# Substitutions at the interface of a nanobody designed against endoribonuclease L-PSP

The starting design is a 115-residue nanobody (VHH), modelled with all three CDR loops against endoribonuclease L-PSP from Dikarya. All structures and changes in binding described here come from computation, not from laboratory measurement.

Target sequence: MARPSYHVYPGYAAGLSEGFNYSQSVRVGDRIEASGQGGWDRETGKIPEDALEEINQAFSNLDVALKDAGGNGLSQVYRLNLYITDMATLLEPAGEAMRKWFPNHRPLLTAVGVASLALPGMRVEIEAVALDLEGDKANEG

Starting design: QLQLVESGGGLVQAGGSMRLSCAASRNIRFYYMGWHRQAPGKQRELVAKILFNVTDYADSVKGRFTISRDNTKNTVYLQMNSLKVEDTAVYYCAAIPLGGFEEYWGQGTQVTVSS

Predicted structure:
Amino acid sequence: MARPSYHVYPGYAAGLSEGFNYSQSVRVGDRIEASGQGGWDRETGKIPEDALEEINQAFSNLDVALKDAGGNGLSQVYRLNLYITDMATLLEPAGEAMRKWFPNHRPLLTAVGVASLALPGMRVEIEAVALDLEGDKANEG
Amino acid sequence: QLQLVESGGGLVQAGGSMRLSCAASRNIRFYYMGWHRQAPGKQRELVAKILFNVTDYADSVKGRFTISRDNTKNTVYLQMNSLKVEDTAVYYCAAIPLGGFEEYWGQGTQVTVSS
Repeated sequence: MARPSYHVYPGYAAGLSEGFNYSQSVRVGDRIEASGQGGWDRETGKIPEDALEEINQAFSNLDVALKDAGGNGLSQVYRLNLYITDMATLLEPAGEAMRKWFPNHRPLLTAVGVASLALPGMRVEIEAVALDLEGDKANEG
Repeated sequence: QLQLVESGGGLVQAGGSMRLSCAASRNIRFYYMGWHRQAPGKQRELVAKILFNVTDYADSVKGRFTISRDNTKNTVYLQMNSLKVEDTAVYYCAAIPLGGFEEYWGQGTQVTVSS
């Protein structure tokens, strides 16, 4: 039975992980799961004023979190949960982002409207599950 | 609005030490706090930053400078040891609220390192 390994990518998110006592991603065998990623700049923590930029930054951060756990990023995601504060405004930009970030496959998607997210300026948060069969680095040697 | 006031700058000889303080007008627990500096004729550069207990430093100051915070005093510190002439700059305190996009800056404090 594979033990979980917990990962925290550097920068702003490392501060969040320490302050709120959680990890950014976990690996259990070939499965990688990421905690919800917001649209923070990885160095400054700023949330973009533009909502589409925030969504794209959240996907970029998710890609980093999955790679930090030894995966190849968004290409290996098979399930997404998207939490957004204004479905009427953000659903269409979210769809645009899905097409941009998943050009070669169509992962499962659940999109849920929420009243608020953990940090005051956040409008989107994305968690994901990936399967990394390509990450068997021992065979590449 | 968050207000930041730096203090503790001045003249110091190379090899010496100095501690800068940045007093905030409100609680800074949920702010990404940092120090930047601008030397004459150069661009402003990041020196150190802190969120909760996680710190990060510019390579040029690693091992010599330490950022810390005291949330009960709403204050961030920069302890500067083994100072070099090239550390001469105006030092600015900066803050970004968690989940925000605004940057708050102090007015700066001059640090001059003489040989």

Residues are numbered sequentially along each chain, not by an antibody scheme. CDR1 and CDR2 lie against a helical stretch of the target, from Tyr12 to Phe20, and also reach the start of a target loop running from Glu43 to Glu49. CDR3 follows that loop and meets a second one, Leu119 to Met122, with binder Leu98 spanning the gap between this second loop and the helix.

Each trial makes one substitution in the reference, the best design so far, and is compared with it. The starting design is the first reference.

## CDR1 and the CDR3 glycines

Trial 1 tests Gly99His in CDR3, where the glycine forms a backbone-to-backbone hydrogen bond with target Gly121. The predicted interface is far less stable, and the reference is unchanged. The variant cannot be placed reliably on the target, so its contacts are unknown. A close approach between two main chains probably leaves little room for a ring.

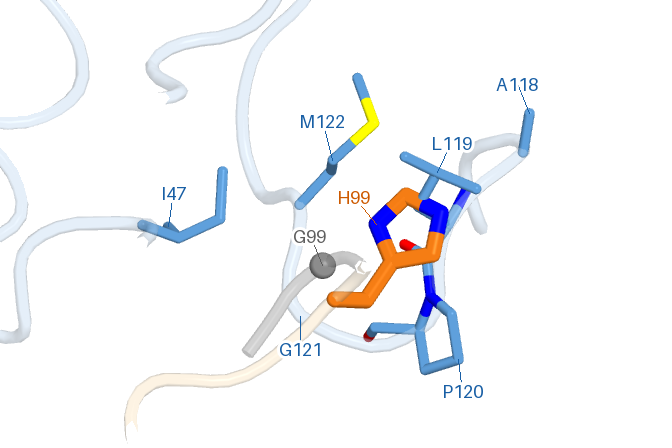
Gly99His laid onto the reference pose near target Ile47 and Ala118 to Met122, with the old residue in gray, the new side chain in orange and target residues in blue. Dashes in these pictures mark polar contacts in a single prediction; the text follows the consensus of the predictions, so the two can differ.

Trial 2 tests Phe30Thr in CDR1, replacing a ring that rests against target Phe20. The result is a much worse predicted binder, which is not kept. No dependable pose emerges, but a short, polar threonine is unlikely to cover the target's aromatic ring as phenylalanine does.

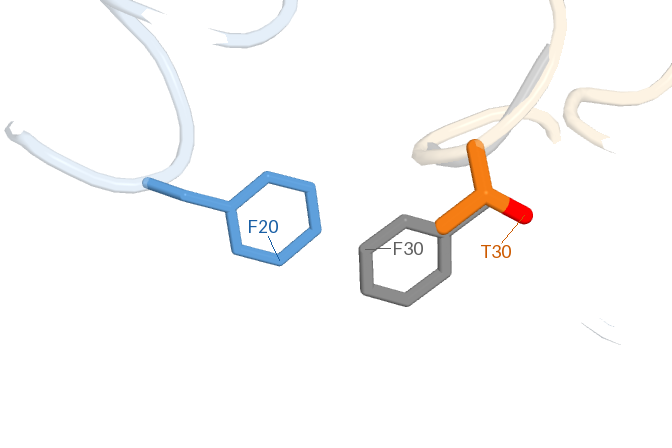
Phe30Thr laid onto the reference pose, beside target Phe20.

In trial 3, Tyr32Pro replaces a CDR1 tyrosine that lies against target Tyr12 and Thr44. The substitution is classed as strongly affinity-reducing in the prediction and is dropped. The binding geometry is unresolved. Proline probably cannot fill the tyrosine's place between helix and loop, and it may also distort the binder's backbone.

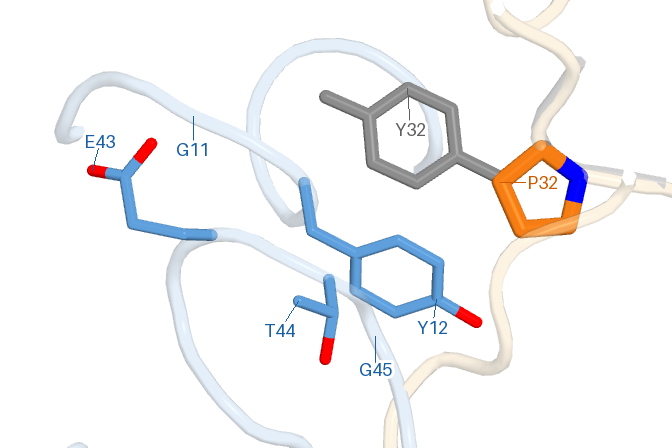
Tyr32Pro on the reference pose, with target Tyr12, Glu43 and Thr44.

Trial 4 makes Gly100Glu in CDR3, where the glycine's main chain is hydrogen-bonded to that of target Ile47. The interface is expected to be much less stable afterwards, so glycine stays. With no trustworthy model of the complex, the cause can only be inferred: the loop may need a backbone conformation that glycine adopts more easily than other residues.

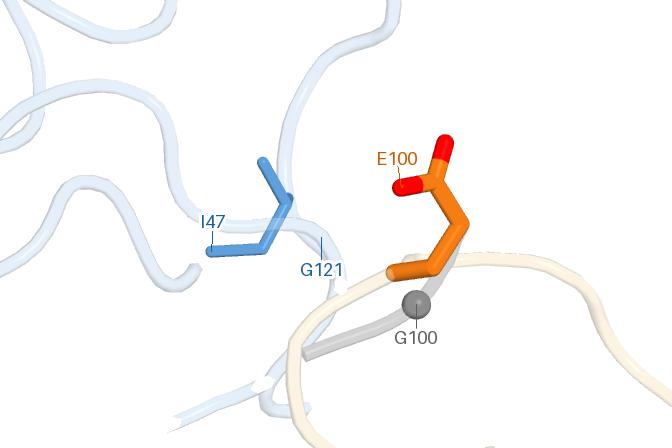
Gly100Glu on the reference pose, with target Ile47 and Gly121.

## CDR2 and CDR1 along the target helix

Trial 5 introduces Asn53Ile in CDR2. The asparagine sits against target Glu18 and hydrogen-bonds to it through both backbone and side chain. Asn53Ile gives a far worse binder by prediction and is set aside. Its contacts cannot be assigned, although a branched, nonpolar side chain is plausibly a poor neighbor for a charged carboxylate.

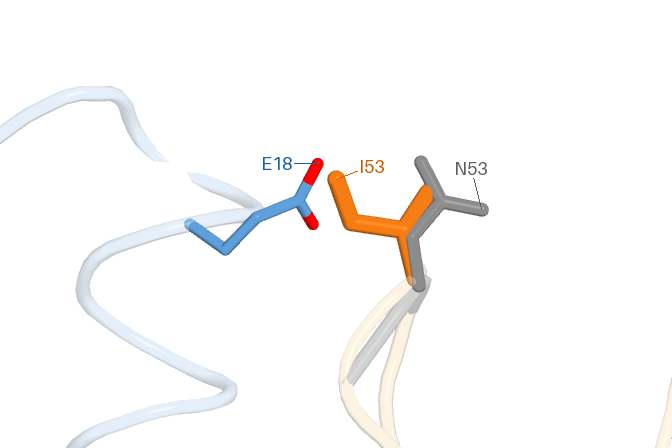
Asn53Ile on the reference pose, beside target Glu18.

Trial 6, Tyr32Ile, returns to the CDR1 ring that touches target Tyr12 and Thr44. The computed effect is a large reduction in affinity, and the starting design remains the reference. The variant's placement is uncertain. Together with the proline result, this suggests that a nonpolar side chain alone does not supply what tyrosine provides here.

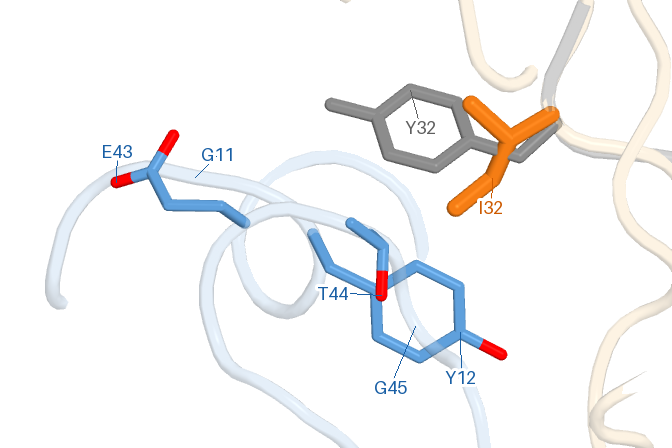
Tyr32Ile on the reference pose, with target Tyr12, Glu43 and Thr44.

Trial 7, Asn53Arg, returns to the CDR2 asparagine that hydrogen-bonds to target Glu18. The modelled interface is more stable, and this variant becomes the reference. Arg53 keeps the backbone hydrogen bond and still lies against Glu18, but the side-chain hydrogen bond is gone, so that bond appears dispensable. A long, positively charged side chain probably suits the acidic neighbor, which would also explain the contrast with isoleucine.

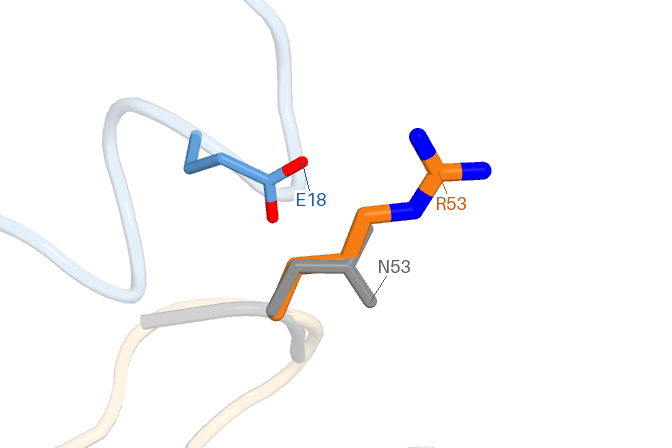
Asn53Arg beside target Glu18.

## CDR3 along the target's Glu43 to Glu49 loop

Trial 8 tests Phe101Ser, replacing a CDR3 ring that leans on target Glu49. The outcome is a better predicted binder, and Ser101 is carried forward with Arg53. The serine makes only glancing contact with target Lys46, Ile47 and Glu49, so new contacts do not explain the gain. It may come from removing a bulky hydrophobic group from a charged stretch of surface.

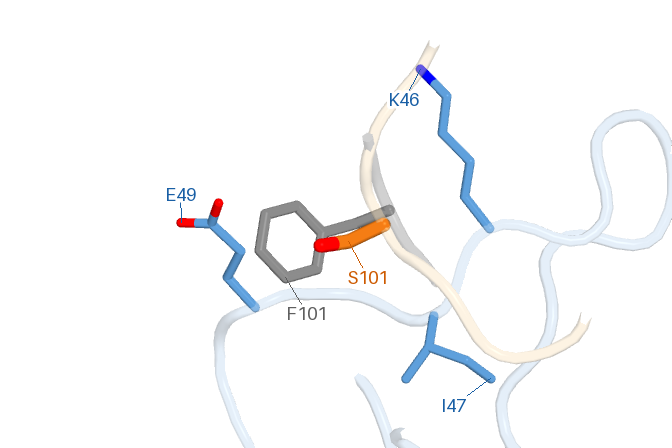
Phe101Ser with target Lys46, Ile47 and Glu49.

Trial 9 makes Glu103Tyr, where the binder's glutamate lies along target Lys46 and forms a salt bridge with it. The substitution is predicted to be affinity-enhancing and joins Arg53 and Ser101 in the reference. Tyr103 gives up the salt bridge but stays against Lys46 and adds a hydrogen bond to the backbone of target Thr44.

Contacts also shift elsewhere. Binder Tyr32 and Ser101 gain hydrogen bonds to the backbone of target Glu43 and Ile47, respectively, and binder Leu98 reaches target Phe20, while binder Ile96 loses touch with target Thr44. The benefit may therefore reflect a better seating of the whole interface as well as the tyrosine's own bond.

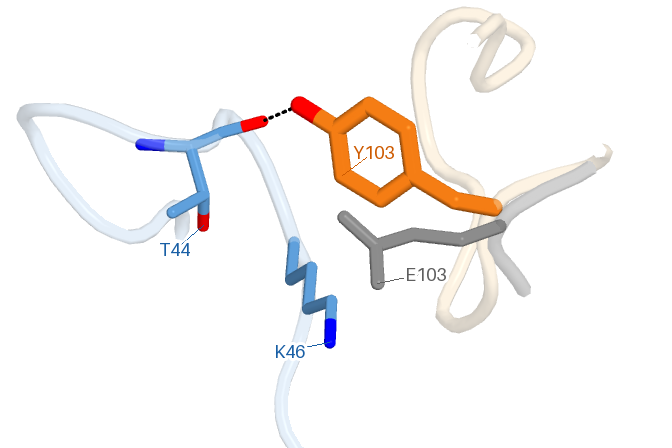
Glu103Tyr with target Thr44 and Lys46.

In trial 10, Ile96Val shortens a CDR3 side chain that touches target Lys46. The computed interface is far less stable, and isoleucine is retained. The variant has no reliable pose. Valine is only one carbon smaller, so the size of the loss is hard to explain, though that carbon may be needed to reach the lysine's aliphatic stem or to support CDR3.

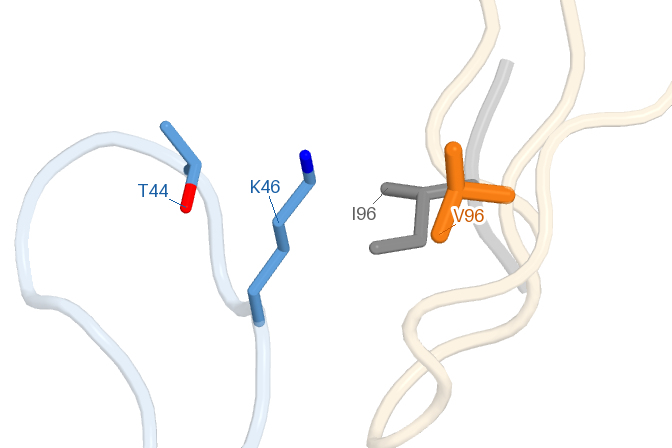
Ile96Val with target Thr44 and Lys46.

## The helix face and the adjoining loops

Trial 11 tests Leu51Thr in CDR2, where the leucine nestles against target Tyr12, Gly15 and Leu16. The variant is expected to be a much worse binder and is not adopted. Its contacts are undetermined, but threonine is shorter and more polar, and probably covers this hydrophobic face of the helix poorly.

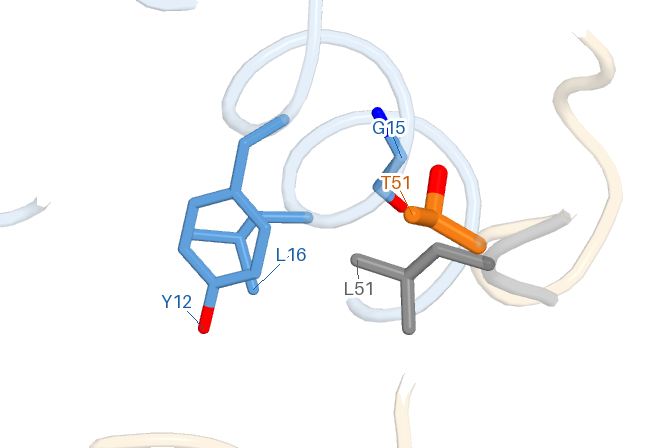
Leu51Thr on the reference pose, with target Tyr12, Gly15 and Leu16.

Trial 12 makes Gly99Tyr at the CDR3 glycine whose backbone pairs with target Gly121. The prediction classes it as strongly affinity-reducing, and the reference stands. As with histidine, no well-defined complex results. Both outcomes fit a shortage of space or a need for glycine's flexibility, although small side chains are untested here.

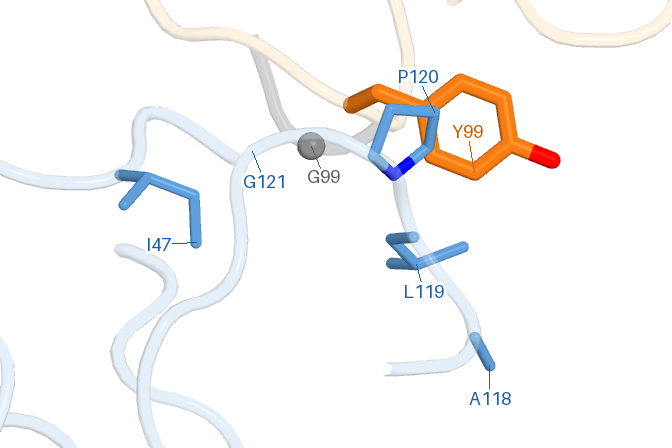
Gly99Tyr on the reference pose, with target Ile47 and Ala118 to Gly121.

Trial 13, Tyr32Phe, removes the hydroxyl from the CDR1 tyrosine, which touches target Tyr12 and Thr44 and now also hydrogen-bonds to the backbone of target Glu43. The interface is predicted to be much less stable, so tyrosine is kept. The variant's pose is too uncertain to interpret. Because the ring is preserved, the result points to the hydroxyl, a group that proline and isoleucine also lack.

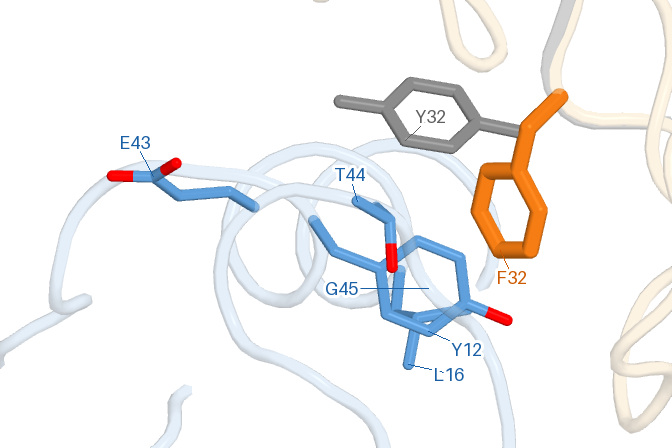
Tyr32Phe on the reference pose, with target Tyr12, Leu16, Glu43 and Thr44.

Trial 14 introduces Phe52Met in CDR2, where the ring covers target Gly19 and Phe20. This yields a far worse computed binder, and the reference is unchanged. No contacts can be read with confidence. Methionine is hydrophobic but flexible, and a flat ring may fit better over the surface that a helical glycine leaves open.

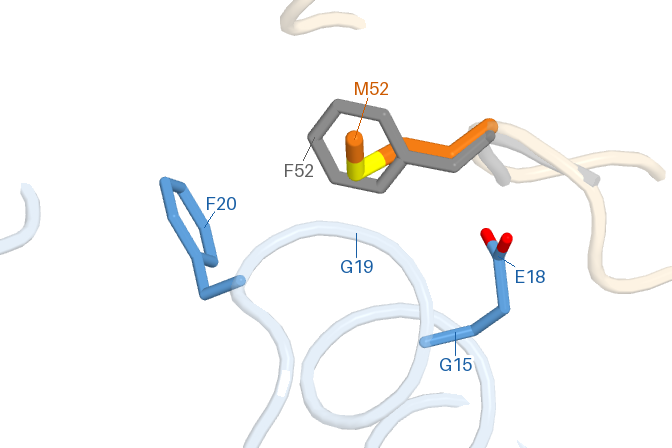
Phe52Met on the reference pose, with target Gly15, Glu18, Gly19 and Phe20.

## Backbone contacts of CDR3 and the end of the helix

Trial 15 tests Tyr103Met, replacing the CDR3 tyrosine that lies on target Lys46 and bonds to the backbone of target Thr44. The substitution sharply reduces predicted affinity and is discarded. The complex is poorly defined, but methionine has neither tyrosine's ring and hydroxyl nor the earlier glutamate's charge. Simply removing that glutamate therefore seems unlikely to account for the gain in trial 9.

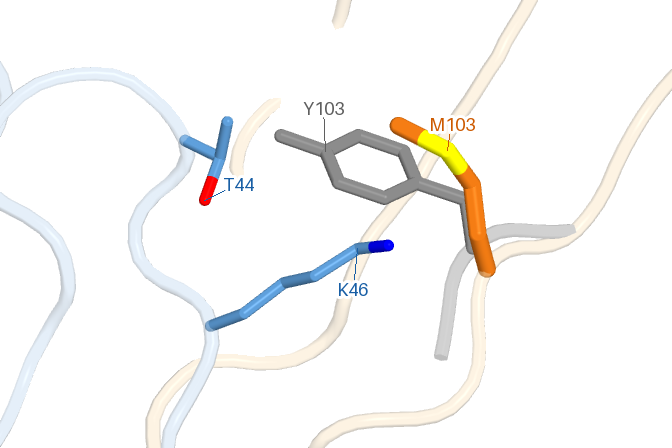
Tyr103Met on the reference pose, with target Thr44 and Lys46.

In trial 16, Gly100Ser adds a small side chain to the CDR3 residue that shares a main-chain hydrogen bond with target Ile47. The modelled interface is far less stable, and glycine is retained. The variant cannot be positioned with any certainty. Since both serine and glutamate fare badly, backbone conformation is a likelier cause than charge or bulk.

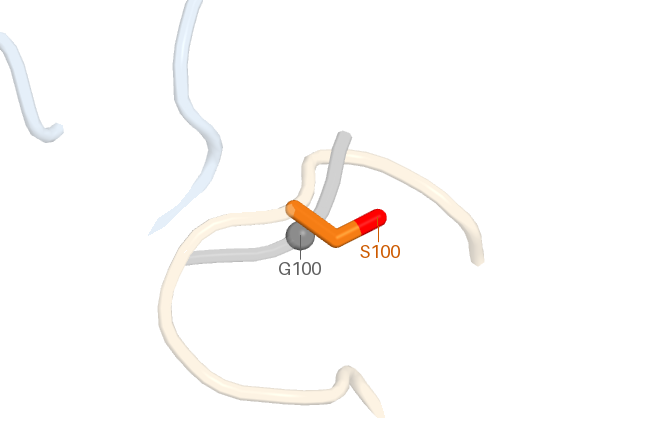
Gly100Ser on the reference pose, with no target residue near enough to be drawn.

Trial 17 makes Phe52Ser at the CDR2 ring over target Gly19 and Phe20. The prediction is a much worse binder, leaving the reference as it is. No credible pose is available, but serine offers little surface for packing. Taken with methionine, it suggests that this site depends on the shape of the aromatic ring.

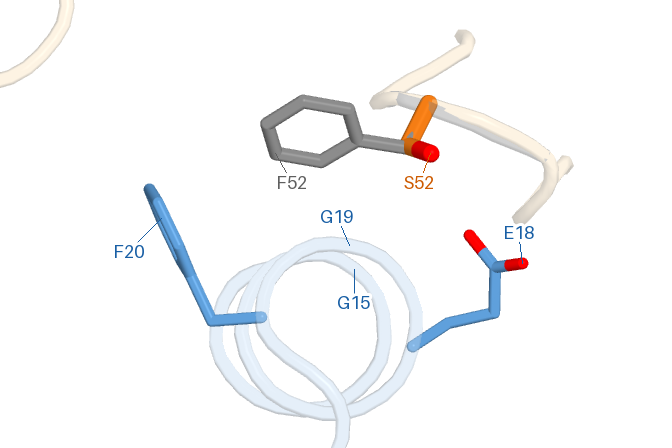
Phe52Ser on the reference pose, with target Gly15, Glu18, Gly19 and Phe20.

## The interface as a whole

The best design in the series carries Asn53Arg, Phe101Ser and Glu103Tyr. It is predicted to bind far better than the starting design, and its interface is modelled with confidence. In this model, binder Arg53 also forms a salt bridge with target Glu18. Binder Lys49 keeps a hydrogen bond to the backbone of target Glu43 but lacks the salt bridge that the pair forms at the start, and binder Glu102 lies near the like-charged target Glu49.

Final design: QLQLVESGGGLVQAGGSMRLSCAASRNIRFYYMGWHRQAPGKQRELVAKILFRVTDYADSVKGRFTISRDNTKNTVYLQMNSLKVEDTAVYYCAAIPLGGSEYYWGQGTQVTVSS

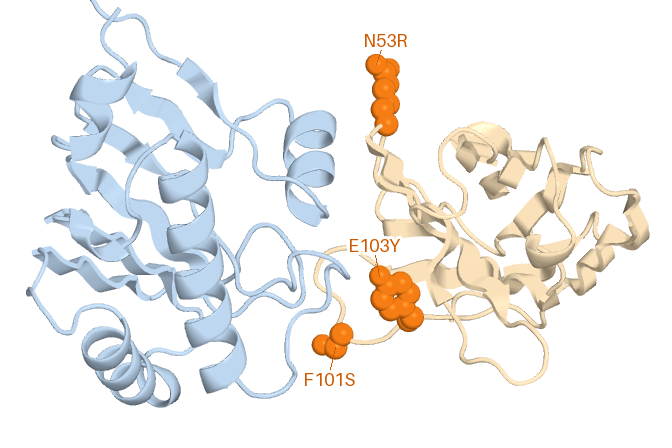
The whole final complex, with the target in pale blue, the binder in pale orange and the side chains from Asn53Arg, Phe101Ser and Glu103Tyr as orange spheres.

Against the target helix, the predictions favor a closely fitted hydrophobic surface: aromatic rings at binder positions 30 and 52 for target Phe20 and Gly19, and leucine at 51 for target Tyr12, Gly15 and Leu16. Beside target Glu18, position 53 does best with a positively charged arginine and poorly with isoleucine. Binder Val54 and Leu98 also contact the helix but are untested.

Along the target loops, the predictions favor hydrogen bonds to the main chain. These come from tyrosines at binder positions 32 and 103, glycines at 99 and 100, and a small, polar serine in place of a ring at 101, while isoleucine at 96 rests on target Lys46. They argue against adding side chains at either glycine, exchanging either tyrosine for a residue without its hydroxyl, or trimming the hydrophobic side chains at 30, 51, 52 and 96, even by a substitution that looks conservative.